# Designing a minibinder against an Actinomycetes HTH marR-type domain-containing protein

Target sequence: MRRLESEMAILLRRIKCVVAERARAVHPELQPSGYLILAWLTDHGPARATSIVENLDIDKGAVSRLLTHLADLGLITRGPDPADGRATLLSASATAAQRVADATTGLRKRFDDKLGDWPDENLADFVDLLSQYNKALGTTPP

Starting binder sequence: SLERILDELDDLADDVYRDEPRERRRFKRAVRDAREALRRSGGGSSRPVRLAVAGLAAALAIPAARRGNPDAEYILMRVVLM

Computed backbone of the complex, before any changes:
Amino acid sequence: MRRLESEMAILLRRIKCVVAERARAVHPELQPSGYLILAWLTDHGPARATSIVENLDIDKGAVSRLLTHLADLGLITRGPDPADGRATLLSASATAAQRVADATTGLRKRFDDKLGDWPDENLADFVDLLSQYNKALGTTPP
Amino acid sequence: SLERILDELDDLADDVYRDEPRERRRFKRAVRDAREALRRSGGGSSRPVRLAVAGLAAALAIPAARRGNPDAEYILMRVVLM
């Protein structure tokens, strides 16, 4: 139990570091949450700010400030929504999208390369171990 | 909130494992166990429950990526950045 928890904590910290490093590779002033917005826009195309709030579960006030900062850095562009000309769609700029694609490929590739070689049984066993871990948490002895 | 993230993982598993009902059931069982752990911790976000939820998101991200679906990765990053 504690060894599994320790290994998961290590994994979570490594993912945090990768996200932070990739954010800085896109722009030195870019924070991890801004990178998340850019990465999401690169994959989901133009979107309204409300879609970003809903899909990324970032506070609406924080999204507004992040979008202003992203615009100030030249990392997003705005355009009219063809379905509703009064609405504004946000996109990653072409340069930002390329830098995000390069950075995101590293994280996605690492998971796929390391765990993609696992037999399906090993991935299934990992899910079962997480289930057992959560069961132990739900019944945690005194 | 971790409750909302668990709901998203449960829904995403329907798509990711649409052709693998045994794996879908296994994953959904793990999500149910995480929900129970969260409920017993008083519903608040605790480090052990957040780690377990991050683990589930990471586990789903592999088959999701193979299907070209990035949503599990975004869930993972959201949990990590909490």

All structures were computer models of the two proteins together, so every outcome was a prediction rather than a measurement.

## The start of binder helix 3

The first mutant, Arg47Pro/Arg50Tyr, was predicted to be harmless but no improvement, so the starting binder remained the working design. The binder's arginines had sat near like charges, target Arg13 and Lys16. Pro47 made no lasting contact, while Tyr50 lay against target Leu12.

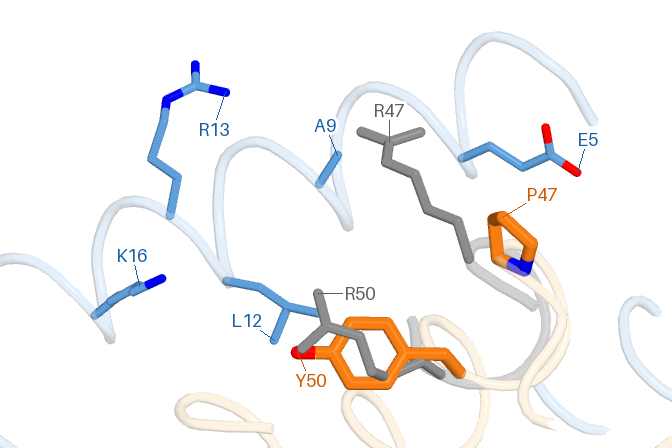
Arg47Pro/Arg50Tyr near target Leu12, Arg13 and Lys16, with old side chains gray, new ones orange and target residues blue. The close-ups each come from a single predicted structure, whose polar contacts are dashed; a bond that most other predictions lack is treated as absent in the text.

Val49Met/Arg50Met was also predicted to be harmless, and was left behind. Met49 only grazed target Leu137, as valine had, and Met50 found no stable partner. Removing the positive charge beside target Lys16 apparently offered little in this pairing.

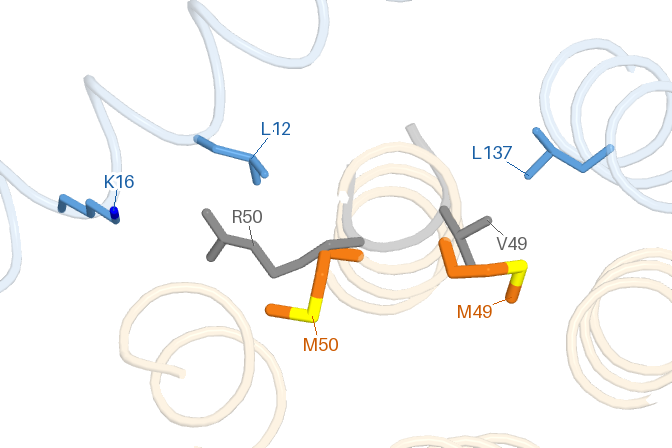
Val49Met/Arg50Met with target Leu12, Lys16 and Leu137.

## Around the target's terminal helices

Ala30Ile/Val49Pro was predicted to be harmful. In binder helix 2, Ile30 reached target Val127 as well as Ser131, but binder Arg26 and Phe27 lost their packing against Val127. The larger side chain may have displaced its neighbours, although Pro49, still skimming target Leu137, could also have disturbed helix 3.

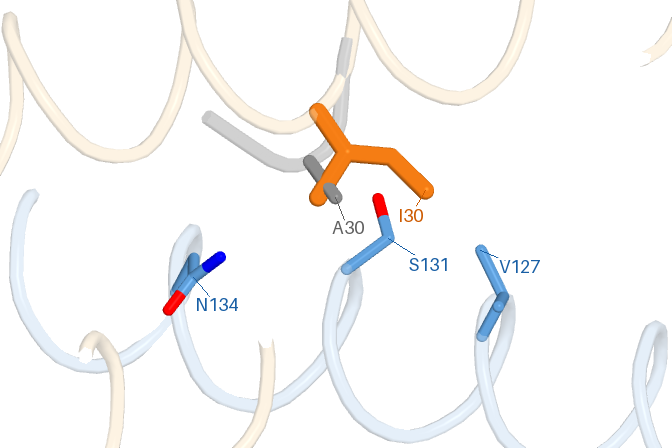
Ala30Ile beside target Val127, Ser131 and Asn134.

For Asp33Asn/Leu76Phe, the predicted effect was very harmful. Asn33 kept a hydrogen bond to target Ser131, and Phe76, in helix 4, touched target Ile15 as leucine had. The contacts did not explain so large a loss.

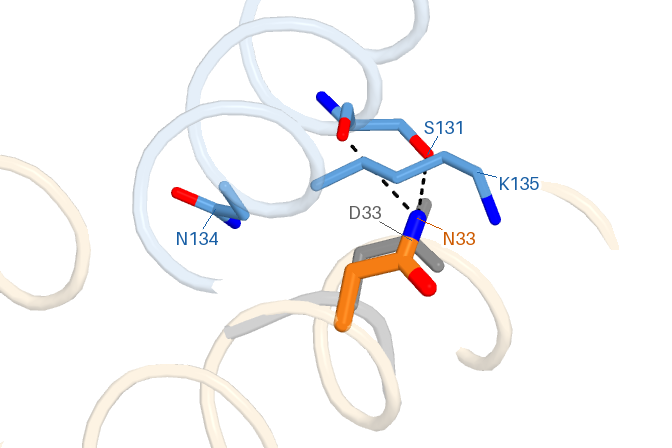
Asp33Asn with target Ser131, Asn134 and Lys135.

Leu51Lys/Arg66Ser was predicted to be severely harmful, and the mutant could not be placed reliably on the target. In helix 3, Leu51 had nestled among target Glu5, Met8, Ala9 and Leu12, whereas Arg66 had made only glancing contacts. A charge in that largely nonpolar patch seemed the likelier cause, though neither substitution was tested alone.

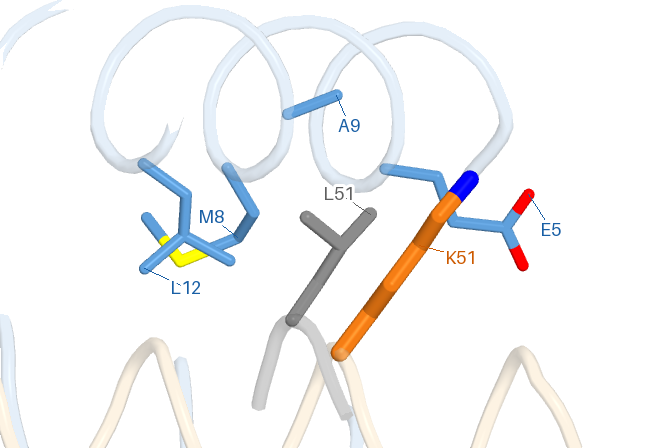
Leu51Lys with target Glu5, Met8, Ala9 and Leu12.

Arg26Glu/Ala34Ser, both in helix 2, came out as harmless in the prediction and was not adopted. Glu26 gave up arginine's salt bridge to target Asp128, while Ser34 turned a faint contact with target Asn134 into a hydrogen bond. The two may have cancelled, or neither mattered much.

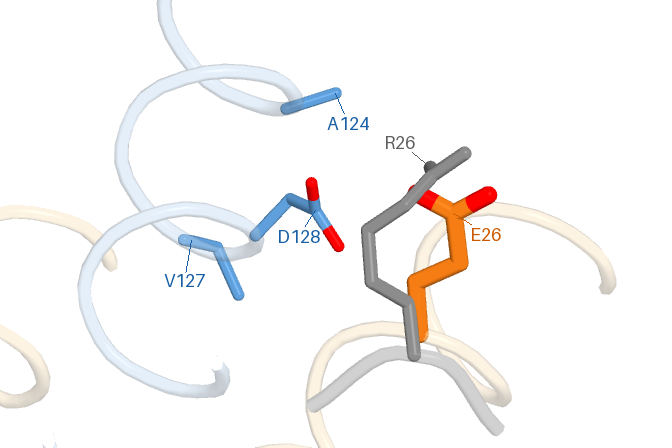
Arg26Glu near target Ala124, Val127 and Asp128.

Arg4Lys/Ala52Ser was predicted to be helpful and became the working design. In helix 1, Lys4 kept a hydrogen bond to the backbone of target Glu54 but lost the salt bridge to target Asp57. In helix 3, Ser52 preserved alanine's packing against target Tyr133 and added a hydrogen bond to target Asn134. A hydroxyl with little extra bulk plausibly suited that spot, but the credit belonged to the pair.

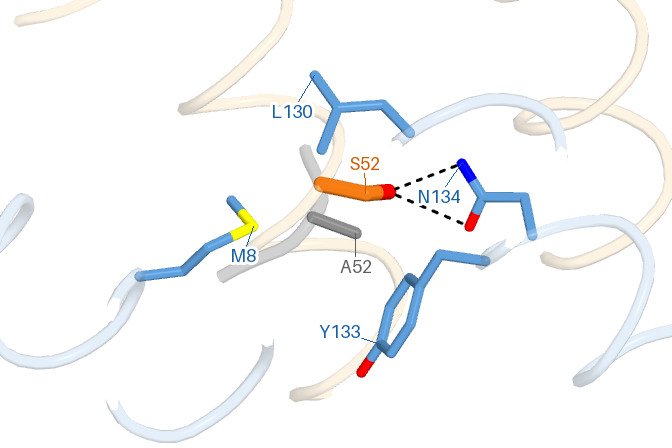
Ala52Ser among target Met8, Leu130, Tyr133 and Asn134.

On that background, Asp33Glu/Ala37Val was predicted to be harmless, and the working design stayed unchanged. Glu33 still lay against target Ser131 and Lys135 but lost the hydrogen bond to the serine. Val37 reached beyond target Asn134 to Leu137, perhaps compensating with nonpolar contact.

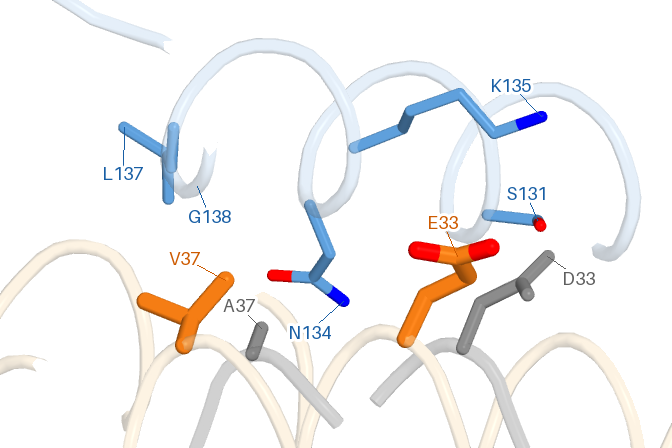
Asp33Glu/Ala37Val facing target Ser131, Asn134, Lys135 and Leu137.

The prediction for Glu23Phe/Ala54Val was helpful, and both substitutions were carried forward. In helix 2, Phe23 settled against target Ala124, which glutamate had hardly reached. In helix 3, Val54 touched target Leu11 in addition to Leu12. Either could have helped by burying more nonpolar surface, as could new salt bridges from binder Arg26 and Arg78 to target Asp125 and Asp57, respectively.

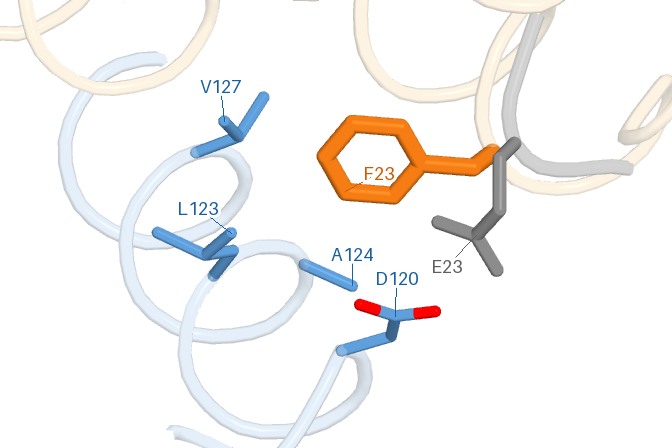
Glu23Phe near target Asp120, Leu123, Ala124 and Val127.

Leu51Met/Leu56Pro was predicted to be very harmful, leaving no dependable arrangement of the complex. Leu51 had covered target Met8, Ala9 and Leu12, and binder Leu56 had covered target Val127 and Leu130. Proline lacks the backbone hydrogen that a helix needs, so it may have distorted helix 3, although methionine could have contributed.

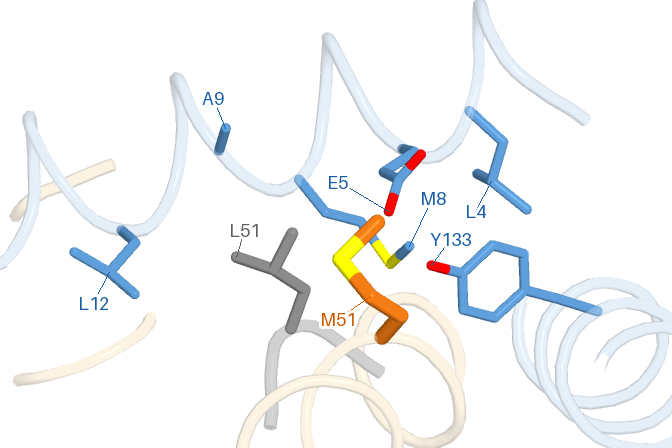
Leu51Met, laid onto the earlier design's pose, near target Met8, Ala9 and Leu12.

With Arg40Leu/Ser52Tyr, the predicted effect was harmful. Leu40, in helix 2, lost arginine's contact with target Gly138. Tyr52 lay against target Leu130, Ser131 and Asn134, giving up serine's hydrogen bond and its packing with target Tyr133. Binder Ala30, Ala37 and Pro48 also lost contacts, suggesting that the ring was too bulky.

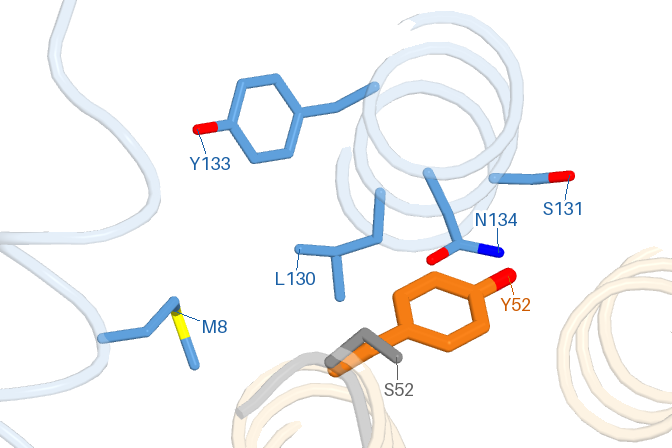
Ser52Tyr among target Leu130, Ser131, Tyr133 and Asn134.

Phe23Tyr/Leu51Tyr was predicted to be harmless and was not kept. Tyr23 stayed on target Ala124 and added a hydrogen bond to target Glu121. Tyr51 retained leucine's partners, target Met8, Ala9 and Leu12, so that patch seemed able to accept an aromatic ring.

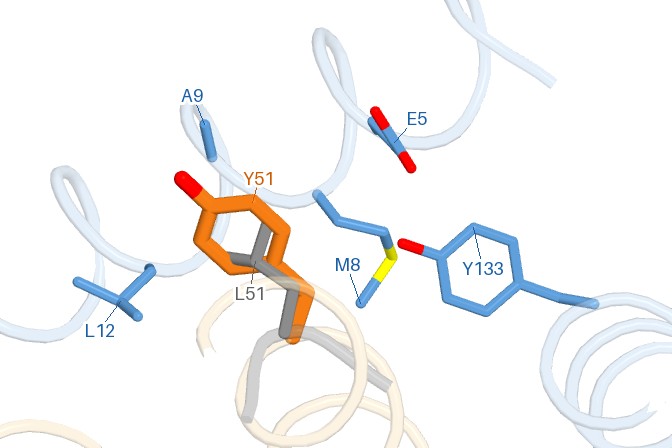
Leu51Tyr beside target Met8, Ala9 and Leu12.

Glu8Asp/Arg50Tyr was predicted to be helpful and joined the working design. Binder position 8, in helix 1, had no lasting target contact before or after. Tyr50 replaced a charge near target Lys16 with packing against target Leu12, and binder Arg66 gained a hydrogen bond to the backbone of target Gly116. Yet Arg50Tyr had brought no gain alongside Arg47Pro, so the accompanying substitution or the changed background probably mattered.

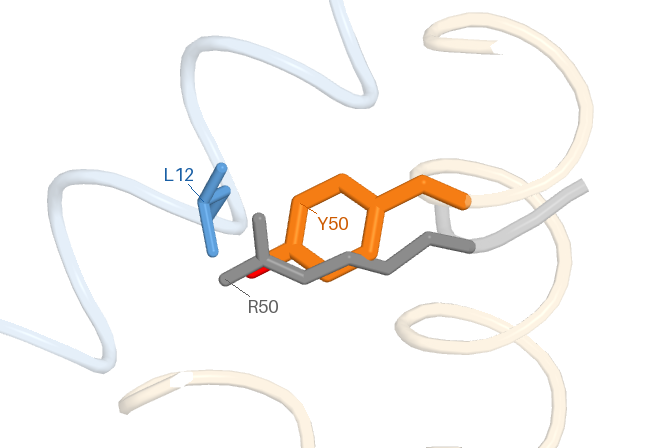
Arg50Tyr next to target Leu12.

## Binder helix 4 and its neighbours

Phe27Tyr/Leu81Met was predicted to be harmful. Tyr27 touched target Val127 as phenylalanine had, and Met81, in helix 4, kept target Pro32 and Leu36 while adding Ser33. These contacts offered no clear explanation.

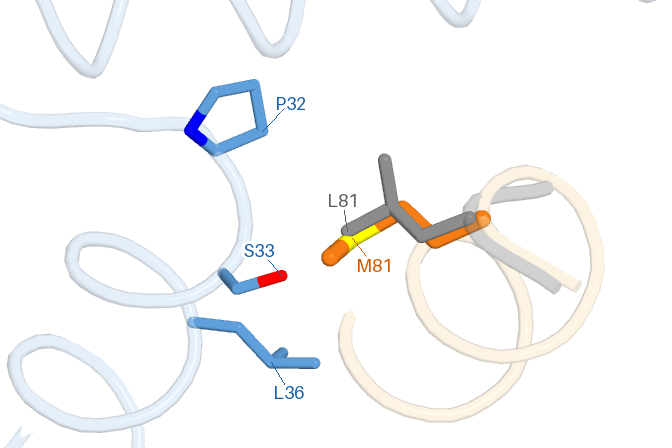
Leu81Met with target Pro32, Ser33 and Leu36.

A strongly harmful effect was predicted for Ala59Lys/Glu73Gln, whose position on the target became uncertain. Ala59, in helix 3, had rested against target Phe126, and Glu73, in helix 4, had formed a salt bridge with target Arg22. A long, charged lysine may not have fitted alanine's space, and neutral glutamine could not preserve the charge pair.

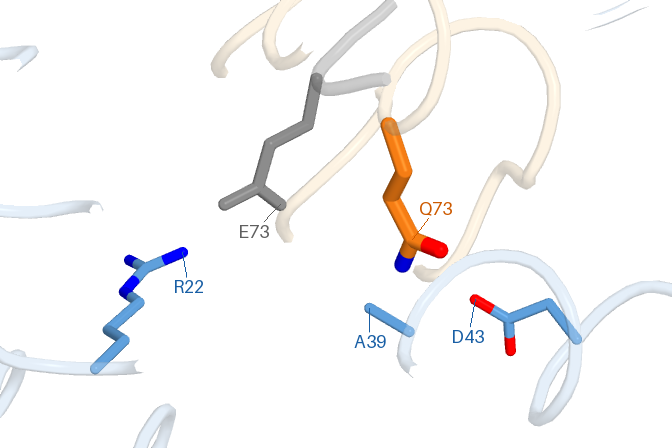
Glu73Gln, laid onto the earlier design's pose, near target Arg22, Ala39 and Asp43.

Arg47Leu/Arg66Tyr, at opposite ends of helix 3, was predicted to be harmful. Position 47 had little contact either way. Arg66, however, had formed a salt bridge with target Asp120 and hydrogen bonds to the backbone of target Gly116 and Trp118, whereas Tyr66 merely brushed target Asp112. Losing that polar network was the more plausible cause.

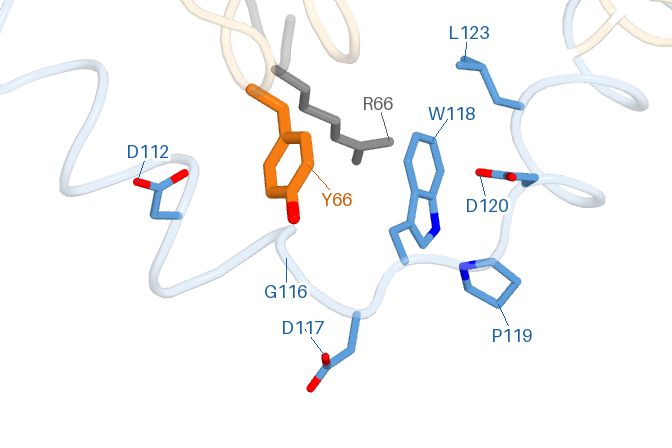
Arg66Tyr near target Asp112, Gly116, Trp118 and Asp120.

For Leu56Tyr/Met77Trp, the prediction was harmful too. Tyr56 kept target Val127 and Leu130 and added hydrogen bonds, including to target Asn134. Trp77, in helix 4, kept target Val19, Tyr35 and Leu36 and also reached Arg22. Binder Ala30 meanwhile lost touch with target Ser131, hinting that the larger rings shifted the fit despite their extra contacts.

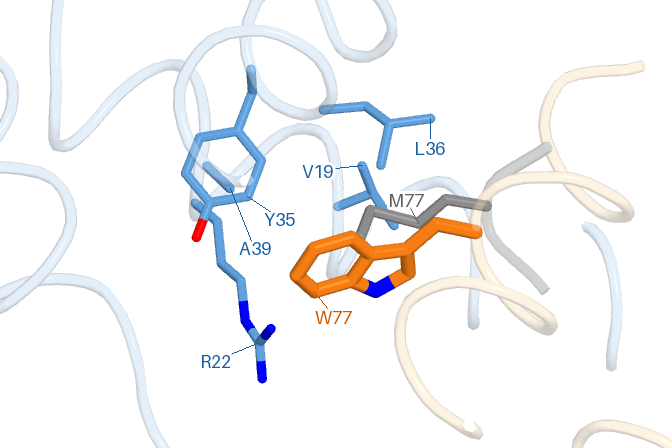
Met77Trp among target Val19, Arg22, Tyr35 and Leu36.

## The whole interface

The best design combined Arg4Lys/Glu8Asp/Glu23Phe/Arg50Tyr/Ala52Ser/Ala54Val. It was predicted to be far better than the starting binder, and its interface was modelled with confidence.

Final binder sequence: SLEKILDDLDDLADDVYRDEPRFRRRFKRAVRDAREALRRSGGGSSRPVYLSVVGLAAALAIPAARRGNPDAEYILMRVVLM

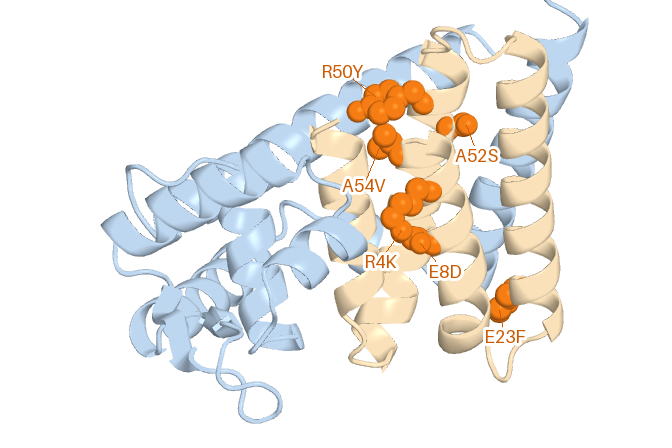
The final complex, with the target pale blue, the binder pale orange and side chains that differ from the start as orange spheres.

So what did this target want? The predictions favored a largely nonpolar face on binder helix 3: Tyr50, Leu51 and Val54 around target Leu12, Leu56 against target Val127 and Leu130, and small Ala59 against target Phe126. Binder Phe23 and Phe27 extended that surface on helix 2, as did Leu76, Met77 and Leu81 on helix 4.

Among polar contacts, they favored a small hydrogen-bonding residue at binder position 52 facing target Asn134, arginine at 66 facing target Asp120, and glutamate at 73 facing target Arg22. They weighed against lysine at binder positions 51 and 59, proline in the middle of helix 3, and large rings at 52, 56, 76 and 77. Because every substitution came paired with another, each of these preferences remained an inference.